# Editing a helical minibinder against a protein adenylyltransferase

A phenylalanine on one helix of the target, a protein adenylyltransferase, sits among nonpolar side chains from two helices of a 92-residue minibinder. The same site includes a group of acidic residues and a patch of leucines and isoleucines. All structures and binding changes here are computed, and none is confirmed by measurement.

Target sequence: MKNKEIEDIKKKILKILKKNKVVRAGIFGSFARGEQRKNSDIDILIETSRPLGFEFVGIQFELEDKLGKKVDLLTYKSIHPLLRERILNEEIRII

Starting design: MSEESKRVLESFKKELEKAINDILEEYDEGDFDEEDLEDAFNYLLSMKAIYVYESDDPELQKALREVYREKIKEFMKEFEKRMKKKEEEENQ

Predicted complex (target, then binder):
Amino acid sequence: MKNKEIEDIKKKILKILKKNKVVRAGIFGSFARGEQRKNSDIDILIETSRPLGFEFVGIQFELEDKLGKKVDLLTYKSIHPLLRERILNEEIRII
Amino acid sequence: MSEESKRVLESFKKELEKAINDILEEYDEGDFDEEDLEDAFNYLLSMKAIYVYESDDPELQKALREVYREKIKEFMKEFEKRMKKKEEEENQ
């Protein structure tokens, strides 16, 4: 069940991620742990091949529009050091 | 949501508003390039990450994310207005 929903999400957004120069991506949080509820945000980590300014927010909105759900977009650089091991251990890579 | 969680949410909102206002003021006052804008977004994103992932309360985490989304949308709109105004003045 967890892997099926993750694969569905991946299929929906892979083109958006590649179009926006995303070179690494993963799902974390409740969706990765299989604890998501009906209205849970989808937590997504990305890394791009070049720095993004306002384009980062645009990617988040594009993902939300495609998925019909709220997306909490984060970068690997912005993960707090004390949380890094926990988040990366639960992360499910999609790129 | 607990009284402590409400205090944390209010602190985040105030800190985020202050940071955004400081960024906009810096833009207005001097040369503010694409690298400065990227640094500003990374700073705001790091602030959200600290508050969200130090919280044990899922309701607080959701509220923090909602406040962040609202404030970032407001920031983008305000920044674009200021950018257009500067461009118009420079083209005069």

That phenylalanine is target Phe54, met by binder Phe41, Met76 and Phe79. Binder Lys48, Arg65 and Arg69 pair with the target's acids, while binder Tyr53 rests on target Phe28, Leu83 and Ile87. Each variant is made from the working design, the best so far, which at first is the starting design.

## I50K

The predicted annotation for I50K is roughly affinity-neutral. Ile50, on binder helix 2, lies against target His80, and lysine does the same. The hydrocarbon stem of lysine may be an adequate substitute here. Binder Leu45 loses touch with target Leu74, and the edit is not kept.

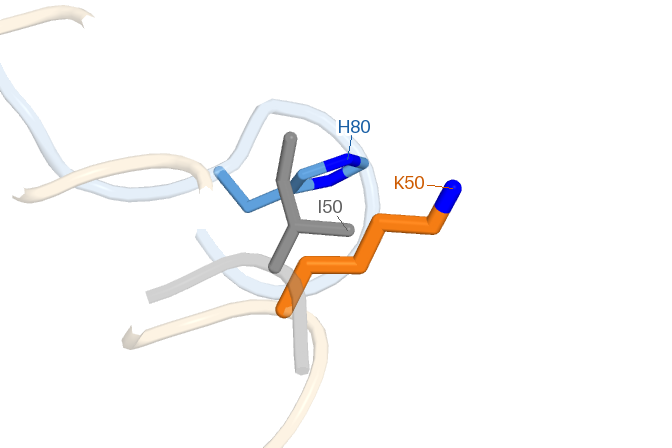
I50K beside target His80, with the old side chain gray, the new one orange and the target blue. In every panel, a dashed line is a polar contact in that particular model; the description keeps to bonds found in a majority of the models.

## L45S

Computed against the working design, L45S is about flat for binding. Leu45 on binder helix 2 touches target Phe56, Leu74 and Ser78, whereas serine hydrogen-bonds to the backbone of target Leu73. Binder Asn42 also reaches target Thr75, and binder Arg69 pairs with target Asp72. These gains may offset the lost nonpolar surface. Leucine stays.

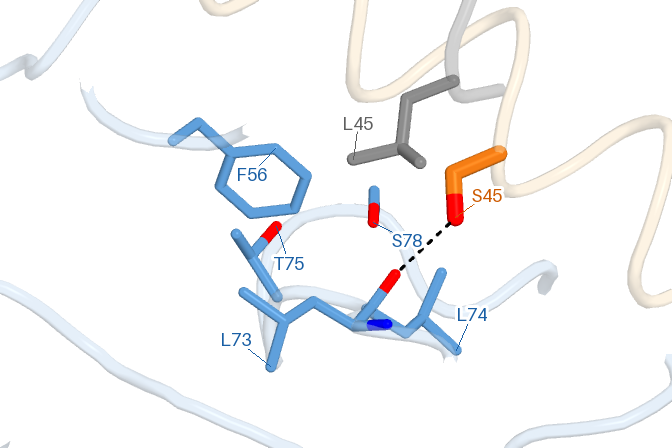
L45S with target Phe56, Leu73, Leu74, Thr75 and Ser78.

## I50S

The predicted affinity of the I50S variant, set against the working design, comes out about even. Serine still meets target His80, and binder Tyr53 gains a hydrogen bond to target Asp43. Since isoleucine, lysine and serine fare alike, this position appears tolerant of both size and polarity. Isoleucine stays.

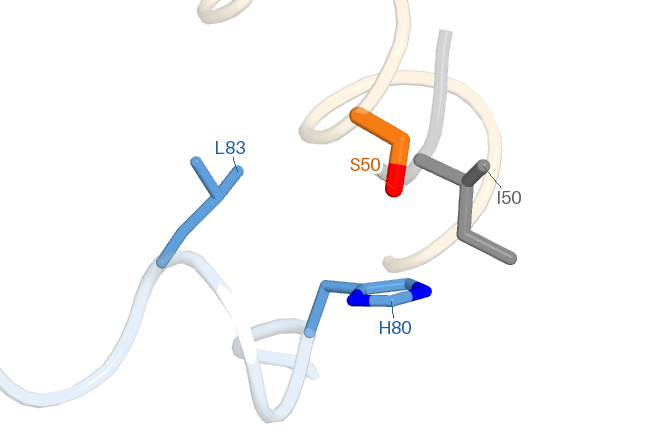
I50S with target His80 and Leu83.

## I72L

The expected consequence of I72L is broadly preserved binding. On binder helix 3, either side chain leans on target Val57. Moving the branch point leaves size and hydrophobicity much the same, which probably suffices for this contact. The edit is not carried forward.

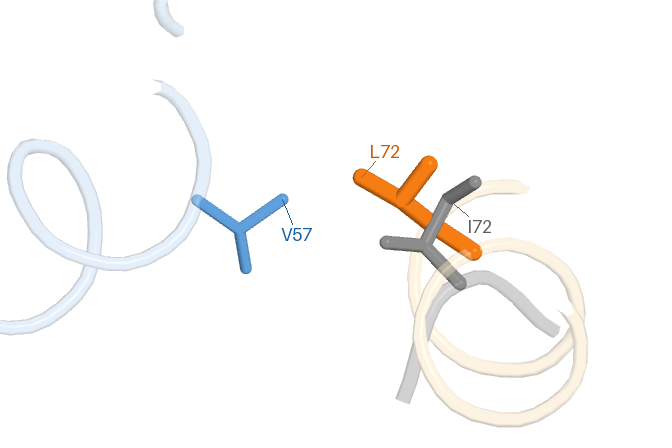
I72L beside target Val57.

## K48M

K48M, applied to this binder, is predicted to yield a looser binder of the target. Lys48 on binder helix 2 forms a salt bridge with target Asp72. With methionine, the binder cannot be placed reliably, so its new contacts are unknown. Methionine has similar reach but no charge, suggesting that the charge is what counts. Lysine stays.

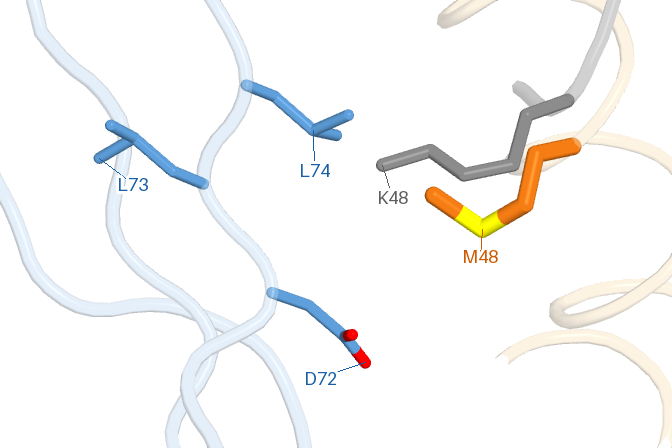
K48M with target Asp72, Leu73 and Leu74.

## R69F

R69F is annotated as affinity-reducing in the prediction. Arg69 on binder helix 3 forms salt bridges with target Asp41 and Glu64, touches target Lys70 and hydrogen-bonds to the backbone of target Val71. The variant's binding position is uncertain. A phenyl ring offers neither charge nor a hydrogen-bond donor, a likely reason for the loss. Arginine stays.

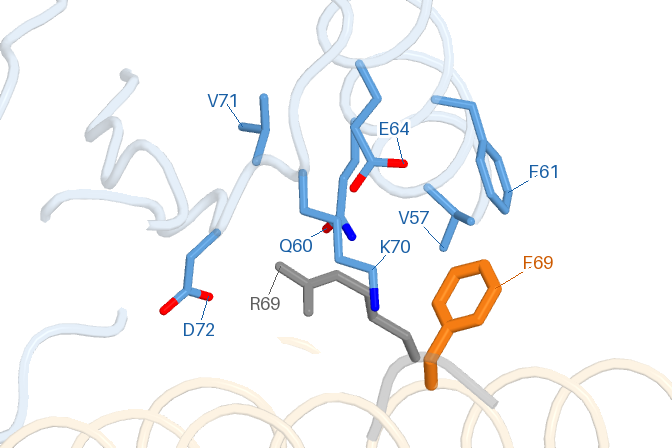
R69F among target residues including Phe61, Glu64, Lys70 and Val71.

## S46V

Computed against the working design, S46V is negative for binding. Ser46 on binder helix 2 only grazes target Ser78, and the valine variant has no dependable bound arrangement. So faint a contact explains little, though a branched nonpolar group may fit poorly where a small hydroxyl sat. The edit is dropped.

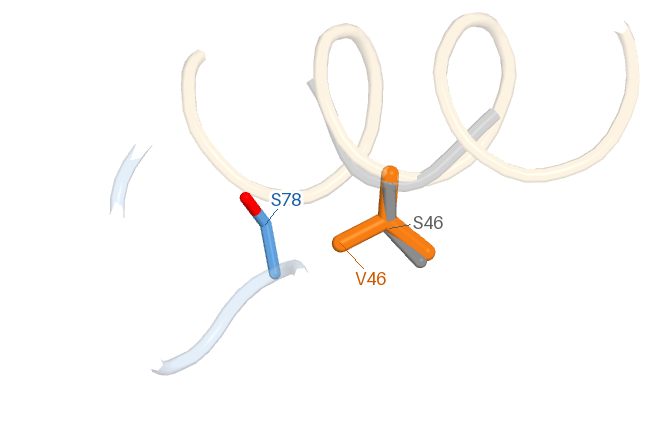
S46V near target Ser78, with the variant superimposed on the earlier design's pose.

## M76Q

The predicted affinity of the M76Q variant comes out far ahead of the working design. Met76 on binder helix 3 touches target Phe54 and Val57, while glutamine touches only Phe54. Over on helix 2, binder Ser46 settles against target Ser78, binder Ala49 meets target Leu74 as binder Leu45 leaves it, and binder Tyr53 hydrogen-bonds to target Asp43.

The local contacts alone do not explain a gain this large. Glutamine has about the reach of methionine with a polar tip, and it may let the binder seat itself differently across the site. M76Q enters the working design.

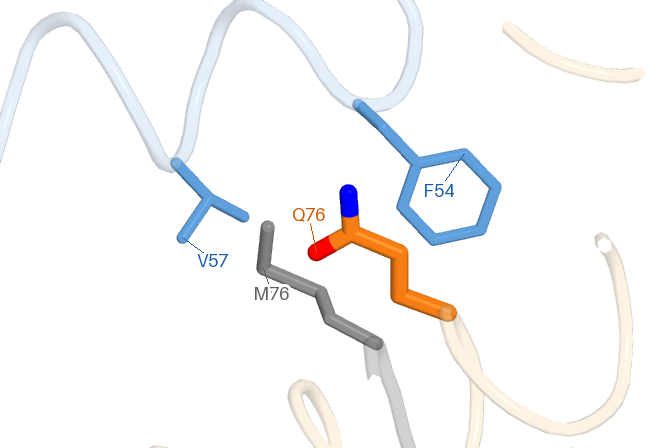
M76Q with target Phe54 and Val57.

## F75Y

The modelled consequence of F75Y is greatly weakened binding. In the working design, Phe75 on binder helix 3 rests against target Phe54, and tyrosine keeps that contact. However, binder Ser46 loses its packing and backbone hydrogen bond with target Ser78, and binder Tyr53 loses its bond to target Asp43. New contacts from binder Leu45 to target Leu74 and binder Lys73 to target Phe61 do not compensate. Accommodating the added hydroxyl may shift the binder. The edit is dropped.

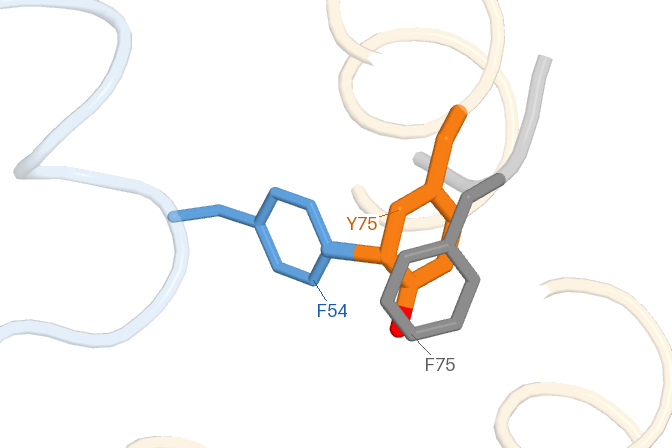
F75Y beside target Phe54.

## F75I

Applied to the working design, F75I yields a looser predicted binder. Isoleucine gives up the contact with target Phe54 and finds no lasting replacement. Binder Ile72 and Gln76 reach target Val57, but binder Ile50 leaves target Leu82 and binder Tyr53 leaves target Asp43. Together with F75Y, this suggests a position suited to an aromatic ring without a polar tip. Phenylalanine stays.

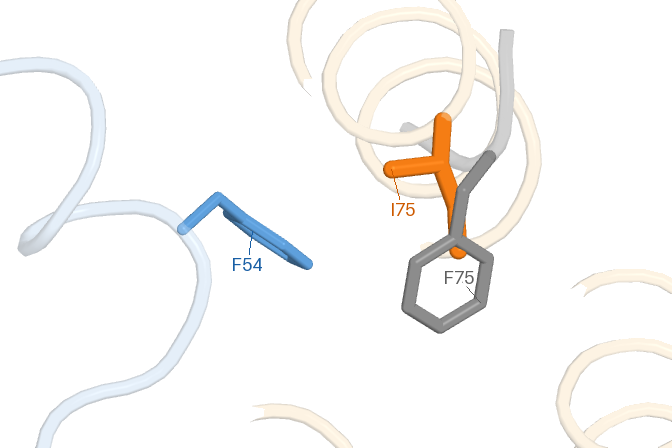
F75I beside target Phe54.

## L37K

The computed annotation for L37K is affinity-reducing. Leu37 on binder helix 2 covers target Gly53 and Phe54, whereas lysine merely brushes target Leu52 and Gly53. Glycine leaves its backbone open to close packing, which a compact nonpolar side chain probably uses better than a flexible charged one. The edit is not kept.

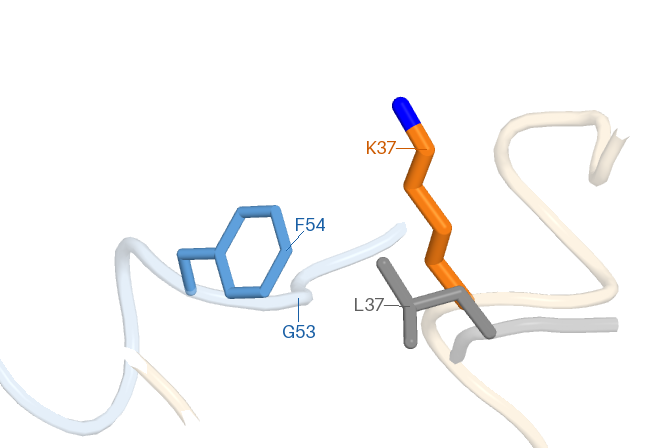
L37K with target Gly53 and Phe54.

## L37Y

Computed against the working design, L37Y is strongly negative for binding. Tyrosine still covers target Gly53 and Phe54, but neighbouring binder Phe41 loses target Phe54. Binder Ser46 stops packing against target Ser78, and binder Tyr53 loses its bond to target Asp43. Although other contacts appear, including binder Leu45 with target Leu74, the larger ring seems to crowd this corner of the interface. Leucine stays.

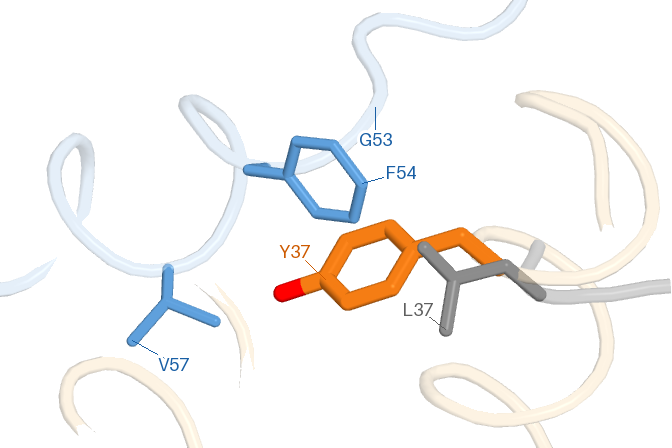
L37Y with target Gly53, Phe54 and Val57.

## Y53R

The expected affinity of the Y53R variant comes out behind the working design. Tyr53 on binder helix 2 lies against target Phe28, Asp43 and Leu83. It hydrogen-bonds to target Asp43 and Asp72 and, through its backbone, to target Arg86. Arginine keeps only the Leu83 contact and sits near target Arg33. Lost ring packing, lost hydrogen bonds and charge repulsion may all contribute. Tyrosine stays.

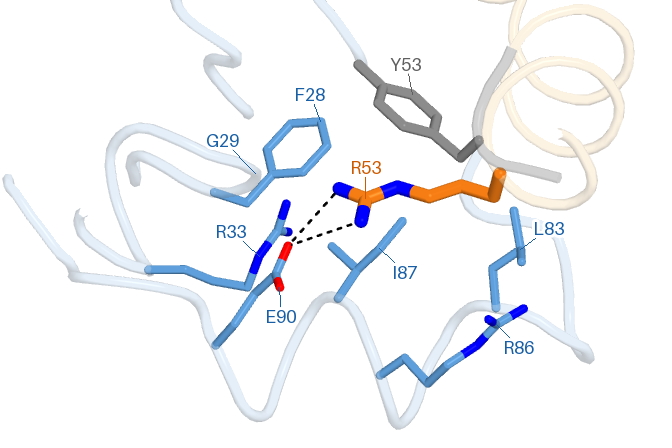
Y53R among target residues including Phe28, Arg33, Leu83 and Arg86.

## Q76I

The predicted consequence of Q76I is much weaker binding. Isoleucine keeps glutamine's contact with target Phe54 and adds target Val57, as methionine had. Meanwhile binder Ser46 loses its hold on target Ser78, and binder Ala49 leaves target Leu74. This undoes several changes seen with M76Q, supporting the idea that these nonpolar residues at position 76 seat the binder less favorably. Glutamine stays.

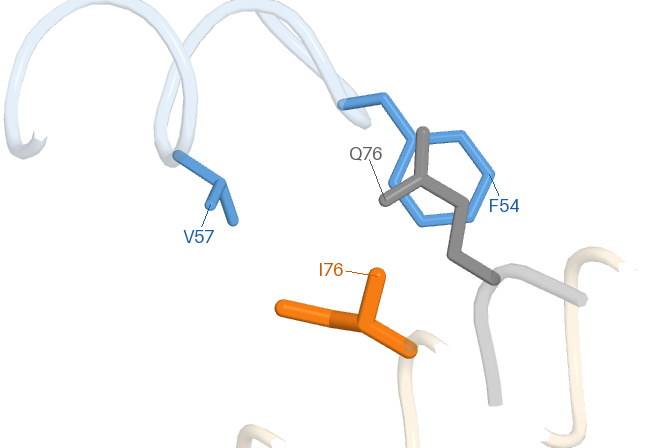
Q76I with target Phe54 and Val57.

## V52Y

V52Y is modelled to yield a far looser binder of the target. Neither valine nor tyrosine at this position on binder helix 2 holds a persistent target contact. Yet binder Glu34 leaves target Pro51, and binder Ser46 loses its packing and hydrogen bond with target Ser78. The effect appears indirect, perhaps because the bulky ring disturbs how the helix sits. Valine stays.

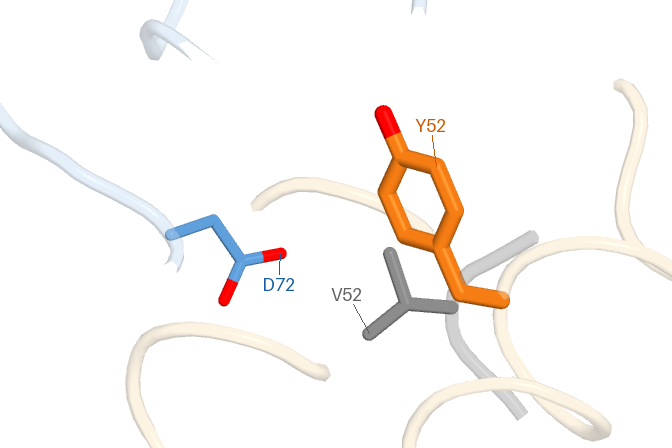
V52Y with target Asp72.

## A49M

The predicted annotation for A49M is affinity-enhancing. Ala49 on binder helix 2 reaches only target Leu74, while methionine extends across target Leu74, Ile79, Leu83 and Ile87. Its long, flexible side chain plausibly fills nonpolar space that a methyl group leaves empty.

Nearby, binder Leu45 regains target Leu74 and binder Tyr53 meets target Ile87. Tyr53 gives up packing against target Asp43 and its hydrogen bonds to target Asp72 and Arg86, apparently an affordable trade. A49M joins M76Q in the working design.

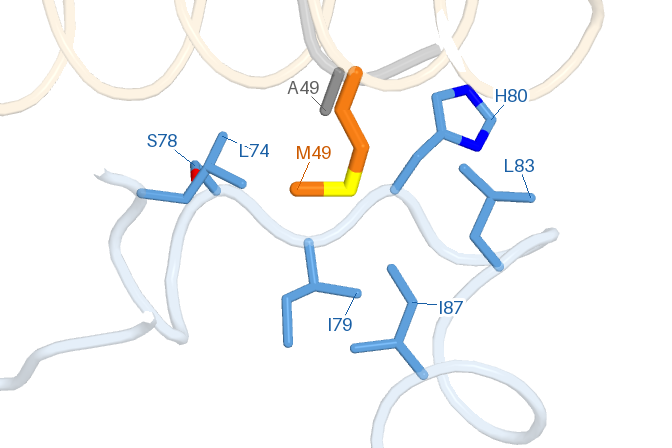
A49M among target residues including Leu74, Ile79, Leu83 and Ile87.

## Q76I with Met49 in place

Computed against the updated working design, Q76I is negative for binding. Isoleucine again touches target Phe54 and Val57, where glutamine touches only the former. This time binder Phe75 loses target Phe54. The preference for glutamine thus holds in both backgrounds while the lost contacts differ, so changes around binder Ser46 are unlikely to be the whole explanation. The edit is dropped.

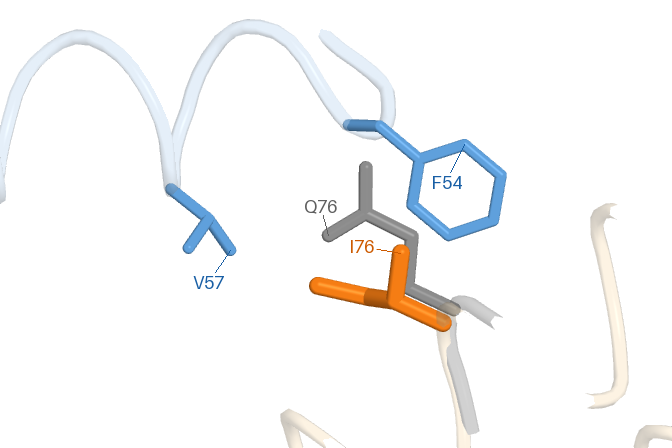
Q76I in the Met49 background, with target Phe54 and Val57.

## E54Q

The modelled affinity of the E54Q variant comes out about level with the working design. Neither glutamate nor glutamine at this position on binder helix 2 engages the target consistently, so the charge probably matters little. Binder Tyr53 loses contact with target Ile87 at no evident cost. Glutamate stays.

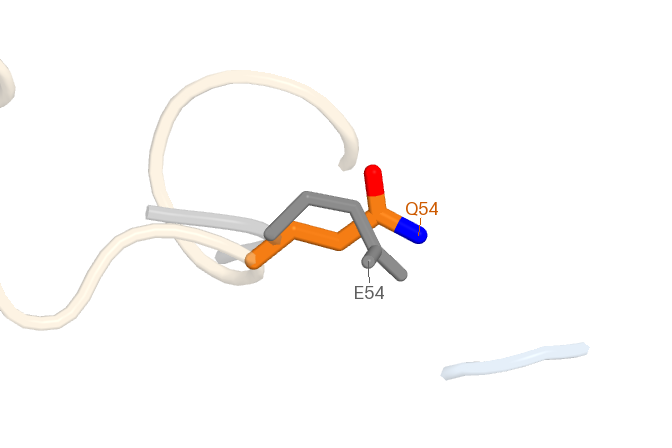
E54Q on the binder, with no target residue near enough to be drawn.

## The resulting design

The best design overall is A49M+M76Q, predicted to bind far better than the starting design, with a confidently modelled interface.

Final sequence: MSEESKRVLESFKKELEKAINDILEEYDEGDFDEEDLEDAFNYLLSMKMIYVYESDDPELQKALREVYREKIKEFQKEFEKRMKKKEEEENQ

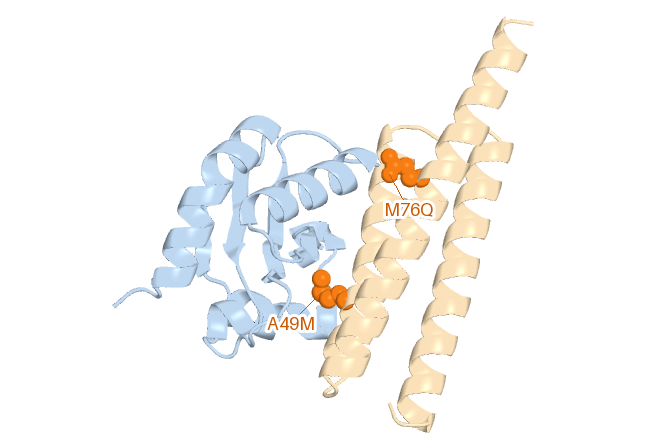
The whole A49M+M76Q complex, with the target pale blue, the binder pale orange and the edited side chains as orange spheres.

## What this target wants from a binder

The predictions favor closely fitted packing around target Phe54, supplied by binder Leu37, Phe41, Phe75, Gln76 and Phe79. Leucine is preferred over lysine or tyrosine at binder position 37, phenylalanine over tyrosine or isoleucine at 75, and glutamine over methionine or isoleucine at 76. Against target Leu74, Ile79, Leu83 and Ile87, they favor a long nonpolar side chain such as methionine at binder position 49, with the ring of binder Tyr53 alongside.

Opposite the target's acids, they favor keeping the positive charges of binder Lys48 and Arg69. Binder Arg65 also forms salt bridges there, though no edit tests it. A small hydroxyl side chain appears to suit binder position 46, where serine bonds to the backbone of target Ser78. Every large predicted loss comes with reduced contact between that pair, although this does not establish cause.

Binder positions 45, 50, 54 and 72 tolerate the substitutions tried. The predictions disfavor removing the salt bridges, placing arginine near target Arg33, and introducing tyrosine at binder positions 37, 52 or 75. An edit can keep or extend its own contacts and still lower predicted affinity, so each is best judged across the whole interface.